# Recognition of a DUF302 domain by a minibinder

The surface covered by the binder spans several β-strands of the target, a DUF302 domain-containing protein from Alphaproteobacteria, together with adjoining loops and helices near both ends of its chain. The 74-residue minibinder meets it mainly with an N-terminal loop and its second helix.

Target sequence: MDKSQYVVLKFVQGTFDAVVAKVRHALMQQGFGVLTEIDLSGTFKSKLNVDWPRTIILGACNPPVAHRAMAADHDVAVFLPCNVVVREDGHGAVEVAAMNPEIIGYVIQNNHLTEVVTEVLAKIRTALDHVE

Starting binder: SNMSNYLPRTKEEFKEKAEKAYKLLKEKAENGELKSKEDKTDFYIVYKRAEFFYGEEDEFTKELKEAVEKYVDQ

Backbone model:
Amino acid sequence: MDKSQYVVLKFVQGTFDAVVAKVRHALMQQGFGVLTEIDLSGTFKSKLNVDWPRTIILGACNPPVAHRAMAADHDVAVFLPCNVVVREDGHGAVEVAAMNPEIIGYVIQNNHLTEVVTEVLAKIRTALDHVE
Amino acid sequence: SNMSNYLPRTKEEFKEKAEKAYKLLKEKAENGELKSKEDKTDFYIVYKRAEFFYGEEDEFTKELKEAVEKYVDQ
Repeated sequence: MDKSQYVVLKFVQGTFDAVVAKVRHALMQQGFGVLTEIDLSGTFKSKLNVDWPRTIILGACNPPVAHRAMAADHDVAVFLPCNVVVREDGHGAVEVAAMNPEIIGYVIQNNHLTEVVTEVLAKIRTALDHVE
Repeated sequence: SNMSNYLPRTKEEFKEKAEKAYKLLKEKAENGELKSKEDKTDFYIVYKRAEFFYGEEDEFTKELKEAVEKYVDQ
């Protein structure tokens, strides 16, 4: 499977913390509030004593859009919220990897949900375009 | 920044820009002019984005990996 079918990936030069702050702001500008956060690398360290590049999972939700998706199919909830991962890479690069919601449309195959998925993807790409 | 802060819409769009960026960065490296952290990061990003779109076994990705190991990883 081509990774671009389920990931929208942007690379940014900067510190991890600065990029996370920019991602939160850019998501908010597109109507997405961050409802959940998982400090994944911190969890690996605390639970497993494993060192991992800094990695946070931000669960982003646009409530009006999520409500429309749920109205089309209640089970879409298993794909919510839209996860956006910020992770350190090498050589001063920070990765911003958002779920590509088109994967939901391929799995569920509901025309009303396809319209919502297209809107979410456009908003996610707009948000990531502004993370600099 | 050239390759950082860039969000390609398709892997085909990326391939076109990546080949141009690689040619320029490789020429700088061969002339001893690849010195800034920003240029080295851009070189690395071209490789990582090729890995994302085409996979590790793609010939362009392999070429980029070797170039990064030679000129960036020092």

All structures and binding outcomes here are predictions, with no measurements behind them. Each variant is made from the current lead, initially the starting binder, and compared with it.

## 1. E38I+I45A+V72M

The binder's Glu38 grazes target Gln13, Ile45 rests on target Phe11 and Ala93, and Val72 meets target His91. The variant is predicted to impair binding severely. No reliable pose emerges; lost hydrophobic bulk at position 45 is a plausible but unisolated cause.

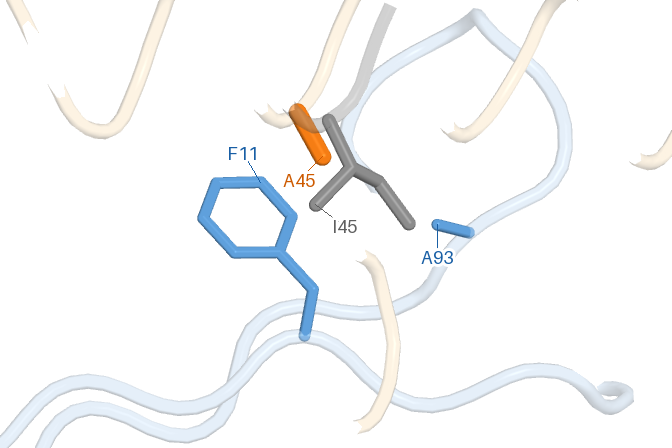
I45A near target Phe11 and Ala93, with the old side chain gray, the new one orange and target residues blue. Throughout, dashed lines are the polar contacts of just the one model drawn; the description keeps to bonds found in a majority of the models.

## 2. K11G+I45R+F52L

Binder Lys11 forms a salt bridge with target Asp2, Ile45 covers target Phe11 and Ala93, and Phe52 lies against target Lys3, Ser4, Val7 and Leu9. A large predicted loss follows, leaving the pose uncertain. Removing an ion pair, charging a nonpolar contact and losing a ring could each contribute.

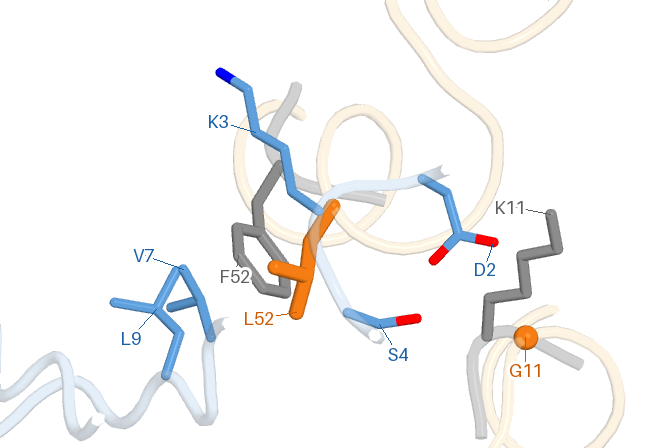
F52L and K11G beside target Asp2, Lys3, Ser4, Val7 and Leu9.

## 3. N5L+Y44L+K48R

Binder Asn5 shares a backbone hydrogen bond with target Phe11 and touches Glu132. Tyr44 hydrogen-bonds to target Asp89 and covers Gly90, His91 and Ala93, while Lys48 leans on target Phe11. The modelled interface deteriorates sharply. Without a dependable pose, the three effects cannot be separated.

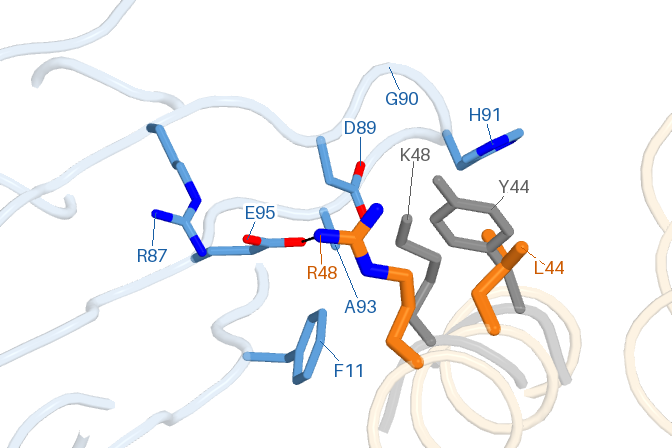
Y44L and K48R near target Phe11, Asp89, His91 and Glu95.

## 4. R9K

Binder Arg9 lies against target Arg125, bringing like charges together. The replacement is predicted to be neutral and is not kept. Lysine preserves both the contact and the positive charge, which may explain the indifference.

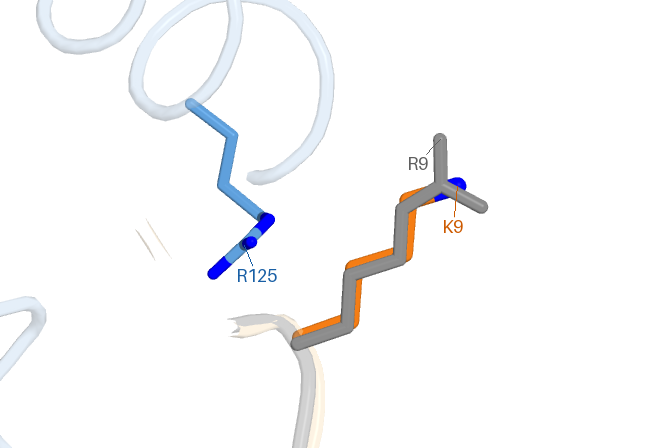
R9K beside target Arg125.

## 5. R9Y+E38P+D73T

Binder Arg9 adjoins target Arg125, Glu38 brushes target Gln13, and Asp73 hydrogen-bonds to target His91. This combination is computed to be unfavorable. Tyr9 gains hydrogen bonds to target Asp129 and Pro38 a backbone bond to Gln13, but Thr73 merely touches His91. Binder Leu7 and Pro8 also lose their backbone bonds to target Arg125, so the losses may outweigh the additions.

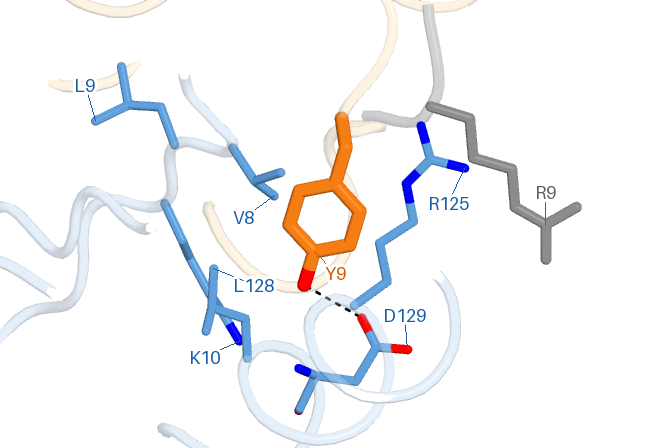
R9Y near target Val8, Arg125, Leu128 and Asp129.

## 6. N5L+Y6F+D42Y

Binder Asn5 pairs with the backbone of target Phe11, Tyr6 skims target Lys10, and Asp42 hydrogen-bonds to target Gln13. The replacements are predicted to impair binding. Both hydrogen bonds disappear, Phe6 finds no steady partner, and binder Leu7 leaves target Leu128, suggesting a loosened N-terminal loop.

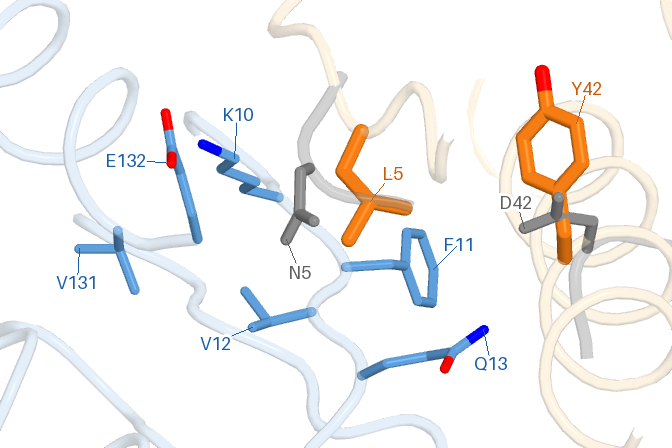
N5L and D42Y near target Lys10, Phe11, Gln13 and Glu132.

## 7. Y44L

Binder Tyr44 spreads over target Asp89, Gly90, His91 and Ala93, hydrogen-bonding to the aspartate. On its own, the replacement is predicted to be deleterious, and the binder cannot be placed reliably. Leucine lacks both the hydroxyl and the flat ring that probably suit this partly polar turn.

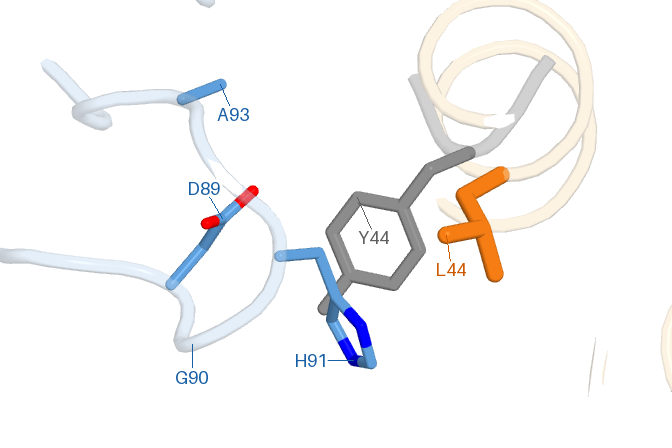
Y44L beside target Asp89, Gly90, His91 and Ala93.

## 8. S4G

Binder Ser4 touches and hydrogen-bonds to target Gln13. Removing its side chain brings a predicted loss. Glycine makes no lasting contact, and the backbone bonds from binder Leu7 and Pro8 to target Arg125 vanish, perhaps because the loop is more flexible and less well anchored.

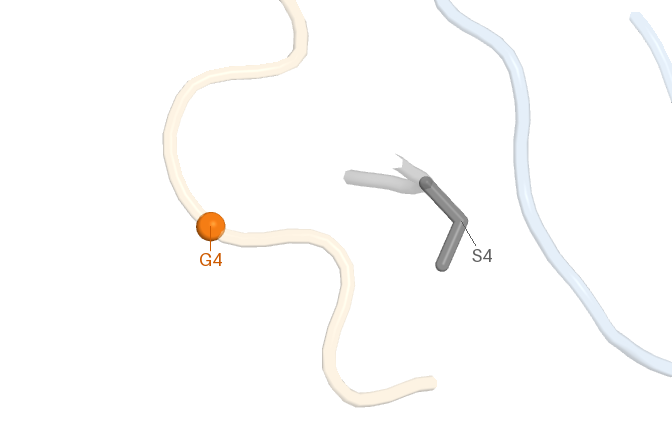
S4G, with the old binder laid onto the new pose and no target residue close enough to draw.

## 9. L7V

Binder Leu7 nestles among target Val8, Lys10, Arg125 and Leu128. With valine, the modelled interface deteriorates. Only the Lys10 contact survives, and neighboring binder Pro8 loses its bond to target Arg125. The shorter side chain apparently cannot span the gap between strand and helix.

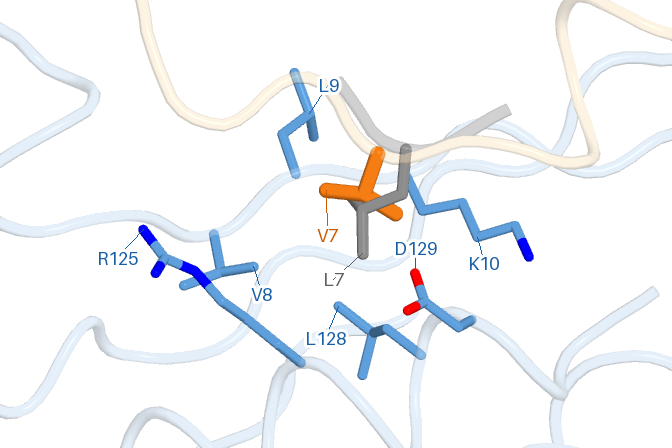
L7V among target Val8, Lys10, Arg125 and Leu128.

## 10. R9H+F52L+F53H

Binder Arg9 contacts target Arg125, Phe52 covers target Lys3, Ser4, Val7 and Leu9, and Phe53 touches target Ser4. The variant is computed to be strongly unfavorable, with no trustworthy pose. F52L has now accompanied two large losses, which casts suspicion on it without isolating it.

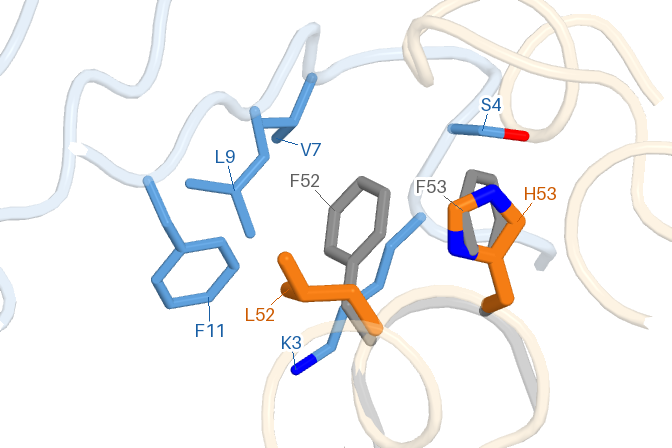
F52L and F53H near target Lys3, Ser4, Val7 and Leu9, with the variant laid onto the earlier design's pose.

## 11. R49Y

Binder Arg49 hydrogen-bonds to the backbone of target Leu9 and lies against Phe11. The replacement is predicted to improve binding, and this variant becomes the current lead. Tyrosine retains both interactions and adds packing against Leu9. Its ring probably suits these nonpolar strand residues better than a charged group does, even though binder hydrogen bonds to target Arg125 and Gln13 are lost elsewhere.

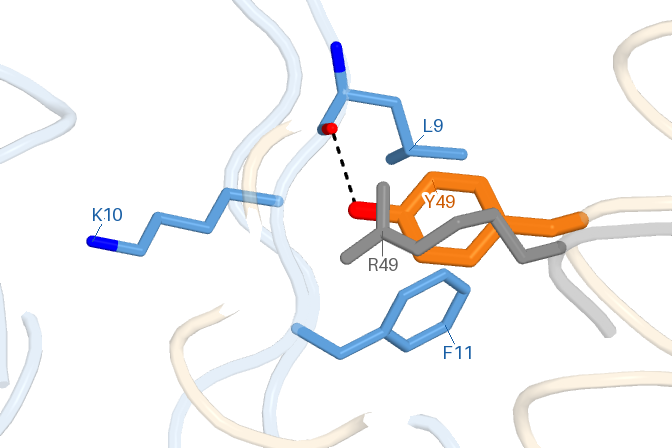
R49Y beside target Leu9, Lys10 and Phe11.

## 12. F52Y

Binder Phe52 sits against target Lys3, Ser4, Val7 and Leu9. Adding a hydroxyl yields a predicted gain, and F52Y is carried forward. Tyrosine keeps all those contacts, hydrogen-bonds to the backbone of Val7 and gains a backbone-to-backbone bond with Lys3. The likely benefit is polar anchoring at no cost in packing.

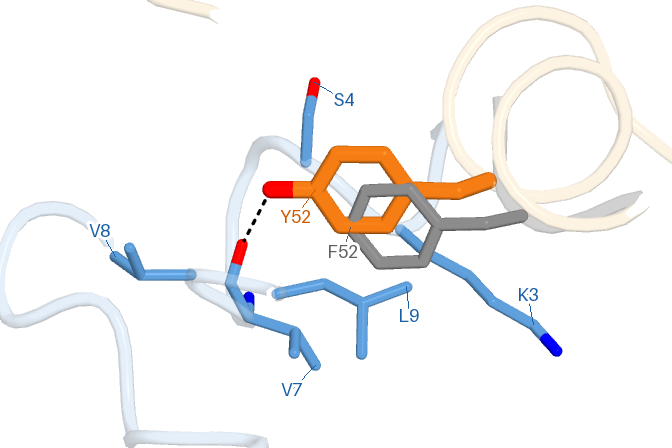
F52Y against target Lys3, Ser4, Val7 and Leu9.

## 13. T41L

Binder Thr41 hydrogen-bonds to the backbone of target His91. Predicted binding is essentially unchanged, so the current lead stays. Leucine gives up that bond but contacts target Gln13, His91, Gly92 and Ala93, while binder Glu38 gains a bond to Gln13. The exchange appears to balance.

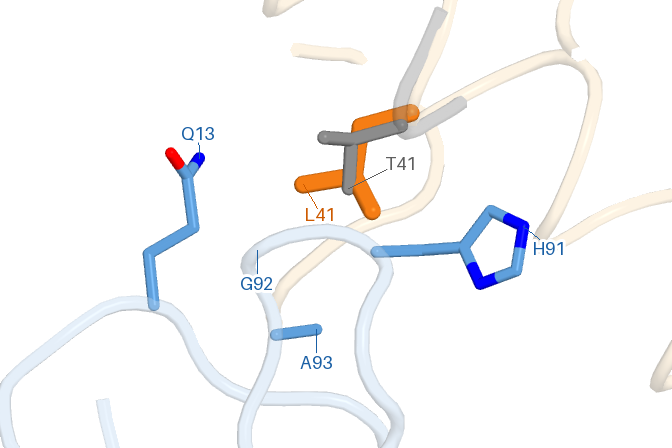
T41L near target Gln13, His91, Gly92 and Ala93.

## 14. L7I

In the current lead, binder Leu7 contacts target Lys10, Arg125, Leu128 and Asp129. Its isomer is predicted to be deleterious. Ile7 loses touch with Arg125, as does the backbone of binder Pro8, despite a new salt bridge from binder Arg9 to target Asp129. Like valine, isoleucine branches next to the backbone, a shape that may fit this site poorly.

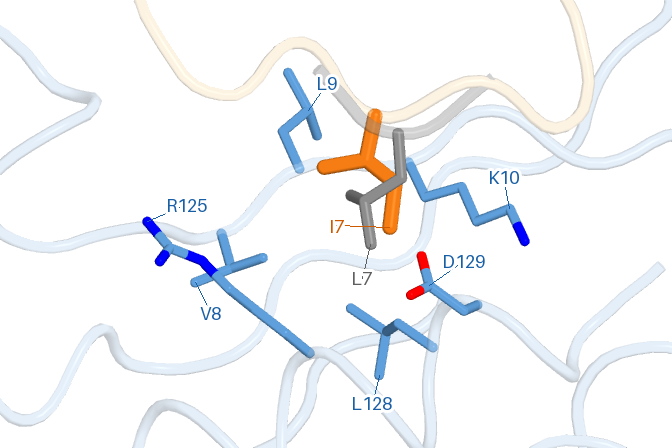
L7I among target Lys10, Arg125, Leu128 and Asp129.

## 15. S4D+L7I+Y49L

Binder Ser4 hydrogen-bonds to target Gln13, Leu7 reaches target Arg125 and its neighbors, and Tyr49 engages target Leu9 and Phe11. The predicted loss is large. Asp4 touches Gln13 without bonding, Ile7 again misses Arg125, and Leu49 keeps only Phe11. The other two replacements probably compound the cost of L7I.

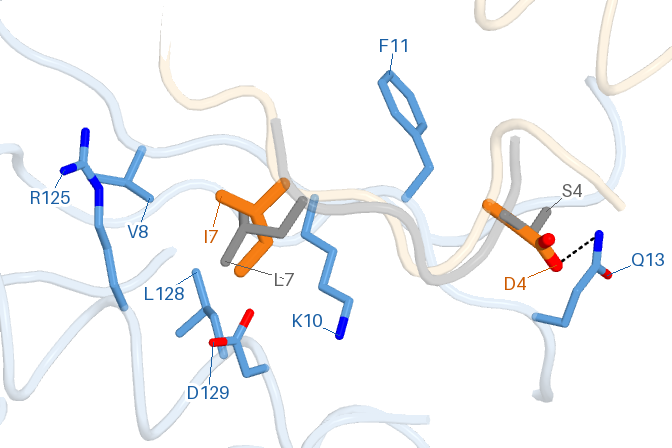
L7I and S4D near target Lys10, Gln13, Arg125 and Leu128.

## 16. S4V+R9K+K48R

Binder Ser4 bonds to target Gln13, Arg9 adjoins target Arg125, and Lys48 rests on target Phe11. The modelled interface improves, and all three replacements are kept. Val4 trades the hydrogen bond for packing against target Val12 and Gln13, while Lys9 only grazes Arg125. Arg48 retains Phe11 and forms a salt bridge with target Glu95, and binder Glu51 forms another with target Lys3. R9K was neutral alone in an earlier lead, so the other two are likelier contributors, though neither is isolated.

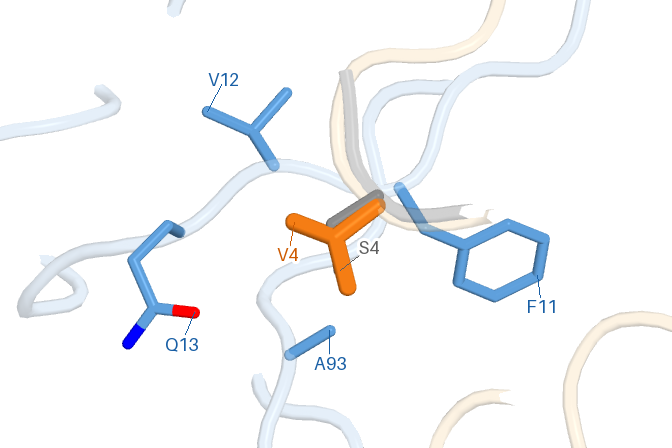
S4V near target Phe11, Val12, Gln13 and Ala93.

## The final design and the target's preferences

Variant 16 is the best design overall, carrying S4V+R9K+K48R+R49Y+F52Y. It has a confidently modelled interface and is predicted to bind far better than the starting binder.

Final binder: SNMVNYLPKTKEEFKEKAEKAYKLLKEKAENGELKSKEDKTDFYIVYRYAEYFYGEEDEFTKELKEAVEKYVDQ

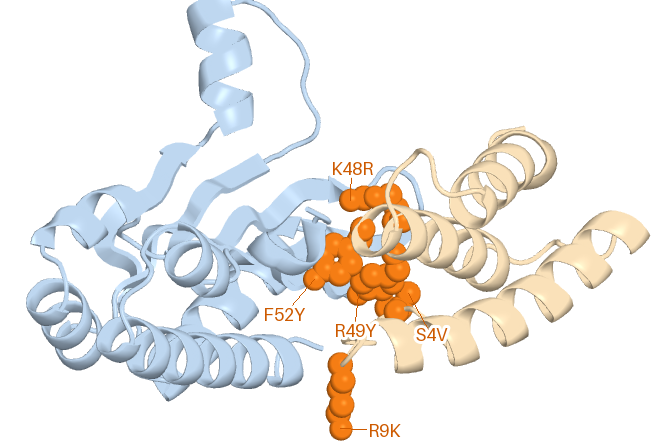
The final complex, with the target pale blue, the binder pale orange and side chains that differ from the start as orange spheres.

The predictions favor tyrosines at binder positions 49 and 52, where rings cover target Val7, Leu9 and Phe11 and hydroxyls can reach exposed backbone. They also favor Tyr44 at the target's Asp89–His91 turn and Leu7 against its C-terminal helix.

With less certainty, they support nonpolar Ile45 over target Phe11, valine at binder position 4, and retention of Asn5 along the target strand. Complementary charges surround this core, pairing binder Lys11, Arg48 and Glu51 with target Asp2, Glu95 and Lys3, respectively. Binder position 9 tolerates arginine or lysine, and position 41 threonine or leucine.

The predictions argue against glycine at binder position 4, β-branched residues at 7 and leucine at 44. Leucine at 49 or 52 is also suspect, although it appears only in combinations.